# Shaping a nanobody against a glutaredoxin

The target is a glutaredoxin family protein from Micrococcaceae.

Target sequence: MSDHVHVEVLTKPGCHLCAEALATTEAACAEFGLSYTETNIENDAALLTQFAEEIPVLRINGTVRDFWKFDPARLRRLLAEATGPSAGR

Starting nanobody, numbered sequentially along the chain: QVQLVESGGGLVQAGGSLRLSCAASGYIDNILFMGWYRQAPGKERELVAGIPTDDDNTYYADSVKGRFTISRDNAKNTVYLQMNSLKPEDTAVYYCAAYDTTLERFAYWGQGTQVTVSS

The predicted pose of the binder on its target:
Amino acid sequence: MSDHVHVEVLTKPGCHLCAEALATTEAACAEFGLSYTETNIENDAALLTQFAEEIPVLRINGTVRDFWKFDPARLRRLLAEATGPSAGR
Amino acid sequence: QVQLVESGGGLVQAGGSLRLSCAASGYIDNILFMGWYRQAPGKERELVAGIPTDDDNTYYADSVKGRFTISRDNAKNTVYLQMNSLKPEDTAVYYCAAYDTTLERFAYWGQGTQVTVSS
């Protein structure tokens, strides 16, 4: 699978939706042979200002693609698009 | 710029229904999500429901699941919130909001529409 796909989940302490979002991301990434990064926004003032009300936030290759609750089928579609030849679609 | 125009709020008895509408106009190509937030007096604004622009997988807050339905009419660039089985605790100002992928935030907000549910 493509190793140039960077999957990131932005989280914050006390975020009650984050555990489910991380579990969904881990499962989907495992299906695609990808890893993901969890980024705690509490330690980055710009990210905290920008995303505090949207967490958890899914970014793929630096672009926000989902937030709050991640639907497993939607996440798989997003990963397929990122790893497939349809980048210009 | 994107403009969001809400309608459909009002006064209703508990158990009743309302349908909110949010029409989007302007340059909407960068909108990833549209959705509804609400804010009751003295409380924090909370997310109620959201729908992505590129599929039908909707999000609902636990407090409204099974009672509220969000939908989207792409031809009209309009999202709807059908609110059924309304309770007094649903009383709030409801805001339509849109997430801009380029600005990476909910950059566009409607003026808010009041929903009041009497017991």

Nothing here is measured at the bench; every structure and every effect on binding is a model's prediction.

## CDR3 and its neighbours

The starting nanobody has no reliable placement on the target, so its CDR3 residue Y99 has no known partners. Does Y99->F raise, lower or preserve binding?

Prediction: It raises binding, and this mutant becomes the running best. F99 rests against the target's V64 and F67. Only a hydroxyl is removed, which suggests that this greasy patch accommodates a polar tip poorly.

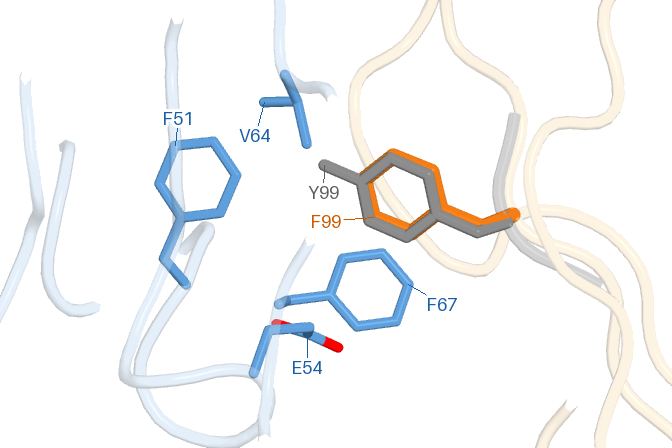
Y99->F is shown with the old side chain gray, the new one orange, and target residues F51, E54, V64 and F67 blue. Only one of the repeated predictions is pictured each time, with dashes for its possible hydrogen bonds; the text goes by what most predictions agree on, which may be fewer bonds.

Further along CDR3, E104 hydrogen-bonds to the target's Q50 through both backbone and side chain, and touches its F51 and V64. How would binding shift with E104->Q?

Prediction: It would probably not shift, so E104 stays. Q104 keeps the backbone bond to target Q50, trades the side-chain bond for one to V64's backbone, and touches T63 instead of F51. Elsewhere, binder Y37 gains a hydrogen bond to target E54, while binder L32 leaves V64. These exchanges plausibly cancel.

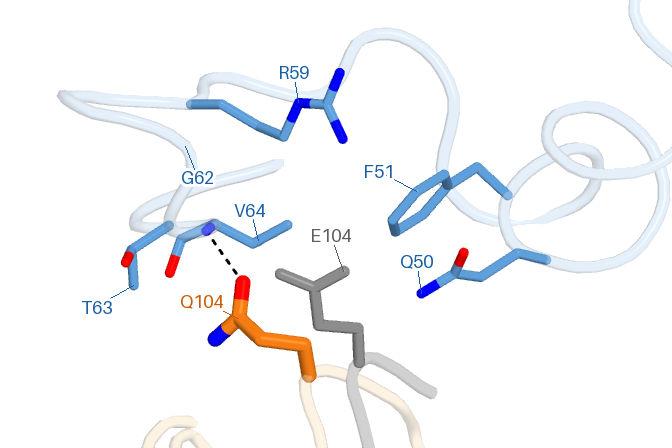
E104->Q is shown beside target residues Q50, F51, T63 and V64.

In CDR2, D54 forms salt bridges with the target's R65 and R74, while L103 in CDR3 only grazes target Q50. What's the likely effect of D54->W together with L103->Q?

Prediction: Likely a large loss in binding, and neither replacement is kept. The nanobody no longer docks convincingly. Exchanging a carboxylate beside arginines for a bulky neutral ring is the natural suspect, but the pair cannot be separated here.

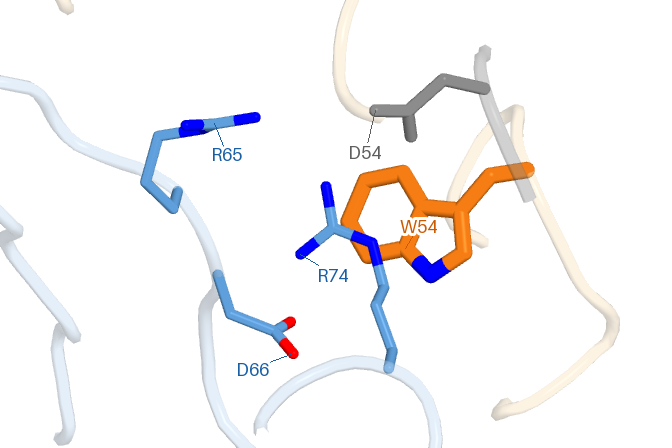
D54->W is shown near target residues R65, D66 and R74.

Return to the binder's E104, bonded to target Q50 and lying against F51 and V64. Does E104->M strengthen binding, weaken it or leave it alone?

Prediction: It weakens binding greatly, and E104 remains. No dependable complex emerges. Since glutamine is tolerated, the trouble is probably the loss of polarity more than the loss of charge.

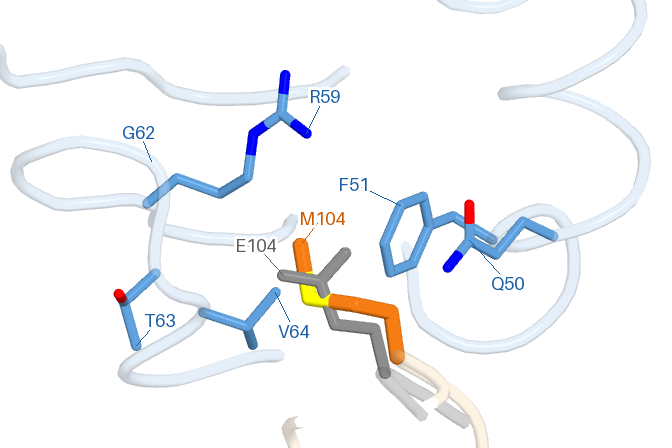
E104->M appears among target residues Q50, F51, R59 and V64.

The binder's F99 lies against the target's V64 and F67. How would binding respond to F99->M?

Prediction: It would likely weaken sharply, so F99 is retained. The model cannot settle on a bound arrangement. Methionine is hydrophobic but flexible, and tyrosine is aromatic but carries a hydroxyl, so this site seems to prefer a ring that is both rigid and nonpolar.

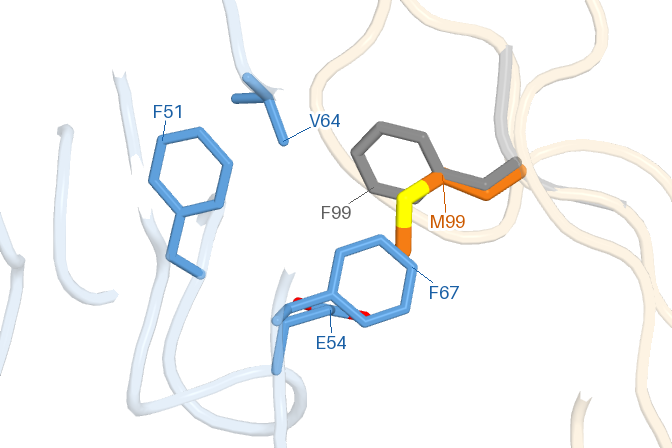
F99->M is overlaid on the earlier design's pose, beside target residues V64 and F67.

In CDR3, L103 brushes the target's Q50, and F106 nestles against its E54, F67 and W68. What's the likely effect of L103->R with F106->G?

Prediction: Likely a loss in binding, and the running best is unchanged. This mutant has no trustworthy placement. Glycine removes a ring from an aromatic cluster and loosens the loop, which could explain the result, although the new arginine may contribute.

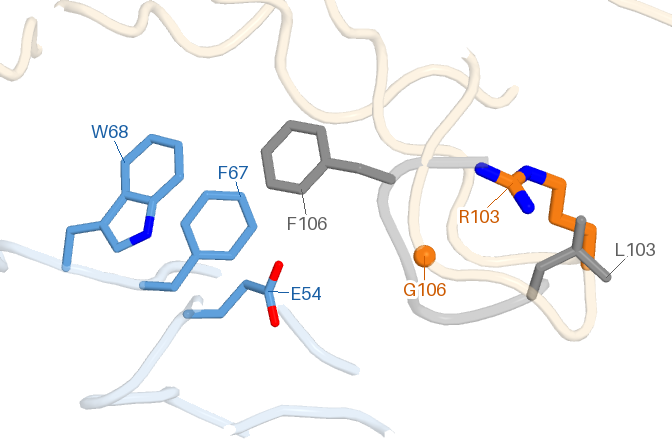
F106->G and L103->R are overlaid on the earlier design's pose, with target residues E54, F67 and W68.

## CDR2 and the surface around the target's D71

The binder's N57 touches the target's D71. Does N57->W raise, lower or preserve binding?

Prediction: It raises binding, and W57 joins F99 in the running best. The tryptophan lies against target K69 and D71 and hydrogen-bonds to D71. An indole offers a broad face and a hydrogen-bond donor, and both probably help.

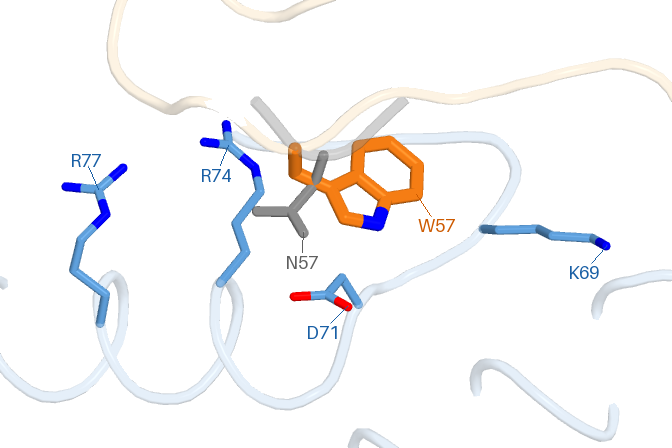
N57->W is shown with target residues K69, D71, R74 and R77.

Nearby in CDR2, P52 contacts the target's R74. How would binding shift if the nanobody took on P52->F?

Prediction: It would probably strengthen a great deal, and F52 is carried forward. The ring keeps the contact with target R74 and also reaches D66 and F67, although binder W57 loses touch with target K69. Phenylalanine apparently covers surface that compact proline cannot reach, and aromatic rings pair well with both arginine and other rings.

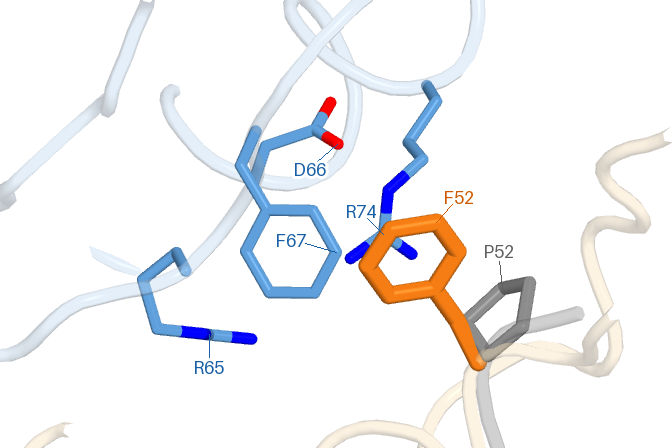
P52->F appears beside target residues R65, D66, F67 and R74.

The binder's W57 now rests on the target's D71 and R74, and its Y59 on the target's W68 and K69. What's the likely effect of W57->Y combined with Y59->V?

Prediction: Likely a gain in binding, and both replacements enter the running best. Y57 keeps target D71 and R74 as partners, while V59 touches only W68. The contacts do not explain the gain, and neither replacement can claim it alone.

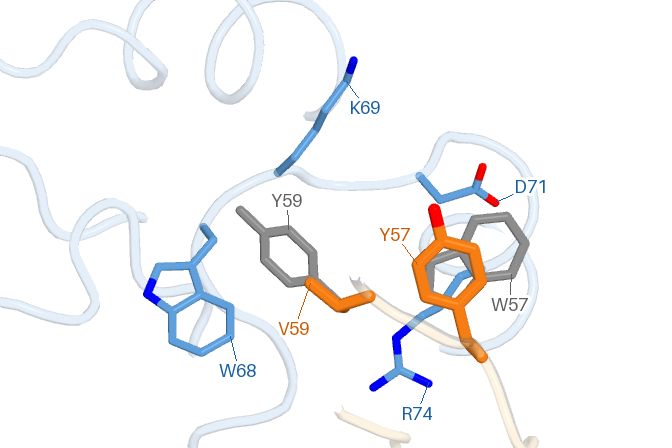
W57->Y and Y59->V are shown with target residues W68, K69, D71 and R74.

The binder's F52 spans the target's D66, F67 and R74. Does F52->S increase, reduce or maintain binding?

Prediction: It reduces binding severely, so F52 stays. The nanobody has no convincing seat on the target. A small polar side chain presumably leaves bare a surface that proline covers partly and phenylalanine more fully.

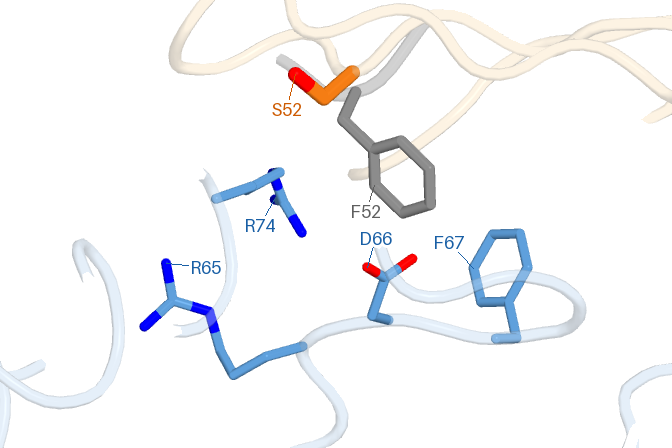
F52->S is shown near target residues R65, D66, F67 and R74.

The binder's Y57 leans on the target's D71 and R74. How would binding change with Y57->D?

Prediction: It would likely weaken, and Y57 is kept. D57 still touches target R74, but places its negative charge close to target D71. That repulsion, along with the missing ring, is the probable cost. An arginine nearby does not guarantee that an acid will fit.

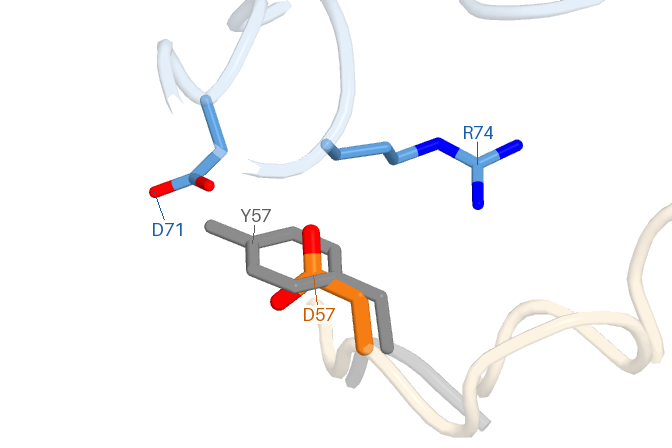
Y57->D appears beside target residues D71 and R74.

## The loops beside the target's V64

In the running best, E104 now forms a salt bridge with the target's R59, alongside its backbone bond to Q50 and its contacts with F51 and V64. What's the likely effect of E104->S?

Prediction: Likely no real change in binding, and E104 stays. Serine keeps the backbone bond to target Q50 and the contact with F51, but gives up R59 and V64. The salt bridge therefore looks dispensable. Glutamate, glutamine and serine all serve where methionine does not, which points to a preference for polar side chains.

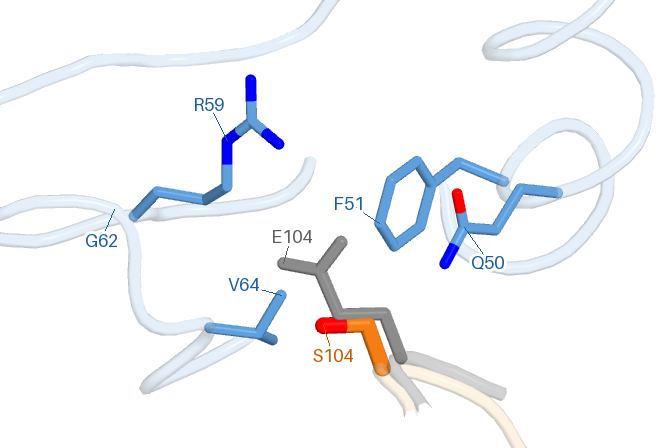
E104->S is shown among target residues Q50, F51, R59 and V64.

In CDR1, L32 sits against the target's V64 and R65. Does L32->S raise, lower or preserve binding?

Prediction: It roughly preserves binding, and the running best keeps L32. Serine only skims target T63 and V64, and the nanobody shifts. Its framework residue E44 meets target E53, and its L47 gains packing and a backbone hydrogen bond with target E54. Meanwhile, binder F33 leaves target W68, binder D54 loses its salt bridge to target R74, and binder D55 stops packing against that arginine. The new framework contacts may offset these losses.

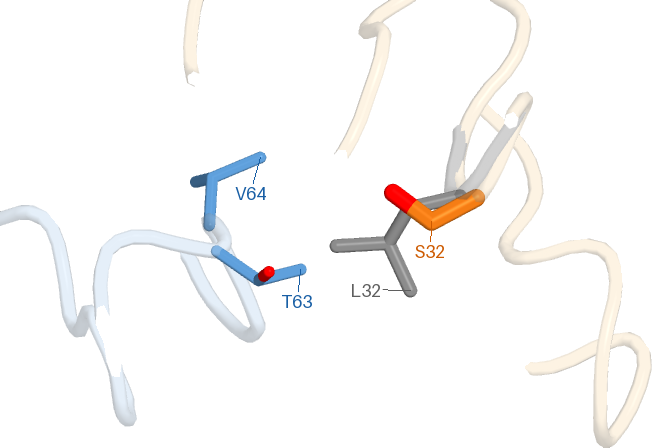
L32->S is shown near target residues T63 and V64, with the earlier binder overlaid on the new pose.

## CDR2 and the target's arginines

The binder's D54 makes salt bridges with the target's R65, R74 and R77. How would binding shift with D54->Y?

Prediction: It would likely weaken, so D54 remains. Tyrosine reaches target L78 and E81 and hydrogen-bonds to E81, but its position loses the salt bridges, and binder D55 no longer packs against target R77. The new contacts seem a poor exchange for a negative charge among arginines.

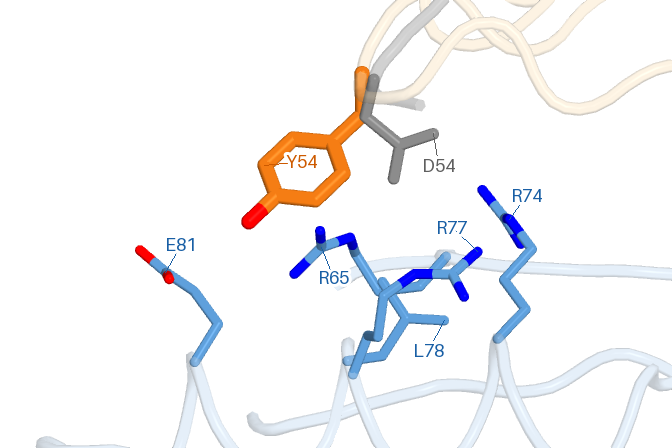
D54->Y appears with target residues R65, R74, R77, L78 and E81.

In CDR1, F33 touches the target's F67 and W68, while binder D54 pairs with those same arginines. What's the likely effect of F33->W together with D54->S?

Prediction: Likely a loss in binding, and neither is adopted. W33 keeps the same partners, but S54 hardly reaches target R65 and R74. Binder D55 also loses its packing against target R74 and R77, and binder V59 leaves target W68. The missing charge is a plausible cause, fitting every mutant at position 54, though the larger ring at 33 may share the blame.

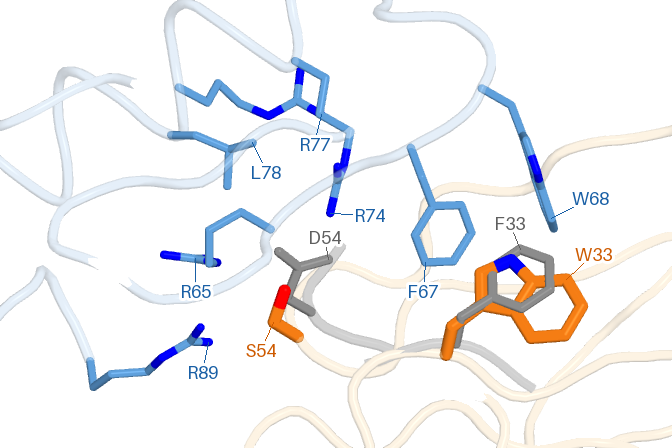
D54->S and F33->W are shown with target residues R65, F67, W68, R74 and R77.

The binder's D55 lies against the target's R74 and R77, forming salt bridges with them. Does D55->R raise, lower or preserve binding?

Prediction: It lowers binding substantially, and D55 is retained. R55 finds a salt bridge with target D66, bonds to the backbone of K69 and touches D71 and R74, but brings positive charge close to R74. Binder F52 loses target D66 and R74, and binder Y57 loses target D71. Reversing the charge probably unsettles the loop's packing by more than the new bonds repay.

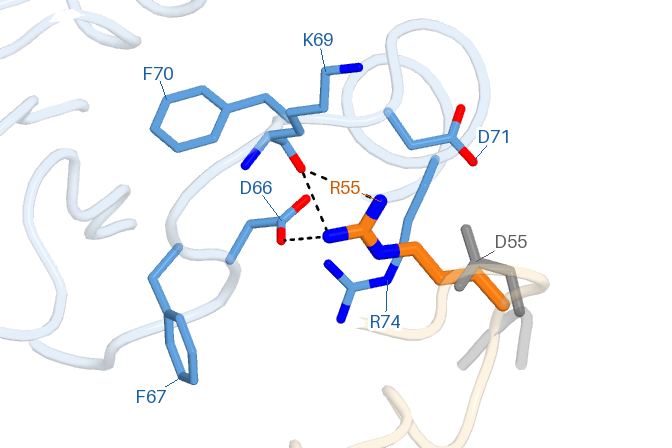
D55->R is shown near target residues D66, K69, D71 and R74, with the earlier binder overlaid on the new pose.

## The whole interface

The best design overall carries P52->F, N57->Y, Y59->V and Y99->F. It is predicted to bind far better than the start, with a confidently modelled interface.

Final sequence: QVQLVESGGGLVQAGGSLRLSCAASGYIDNILFMGWYRQAPGKERELVAGIFTDDDYTVYADSVKGRFTISRDNAKNTVYLQMNSLKPEDTAVYYCAAFDTTLERFAYWGQGTQVTVSS

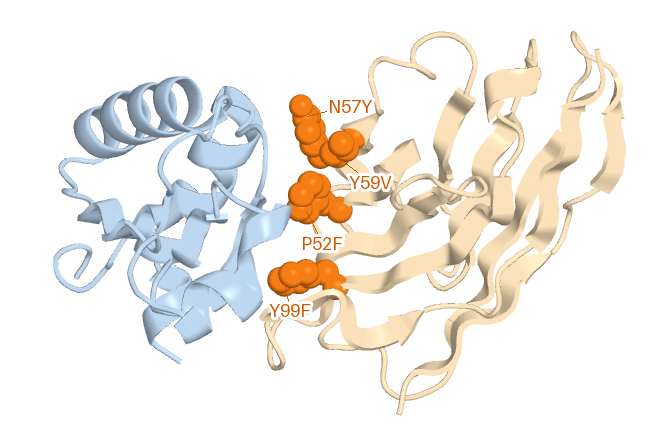
The final complex is shown with the target pale blue, the binder pale orange, and side chains that differ from the start as orange spheres.

What does this target want from a binder? The predictions favor nonpolar cover over its V64, F67 and W68. The clearest cases are phenylalanines at binder positions 52 and 99. The binder's F33, L47, V59 and F106 share this surface, though their individual contributions are not isolated.

They also favor aspartates at binder positions 54 and 55, facing the cluster of target R65, R74 and R77, and an aromatic residue at 57, beside target D71. Position 104 bonds to target Q50 through its backbone and accepts several polar side chains, while position 32 tolerates serine with a shift in pose.

The replacements to avoid, according to the predictions, are tyrosine or methionine at 99, serine at 52, methionine at 104 and those that remove the acid at 54. Like charges are also expected to weaken binding, whether from an acid at 57 beside the target's D71 or from an arginine at 55 beside its R74.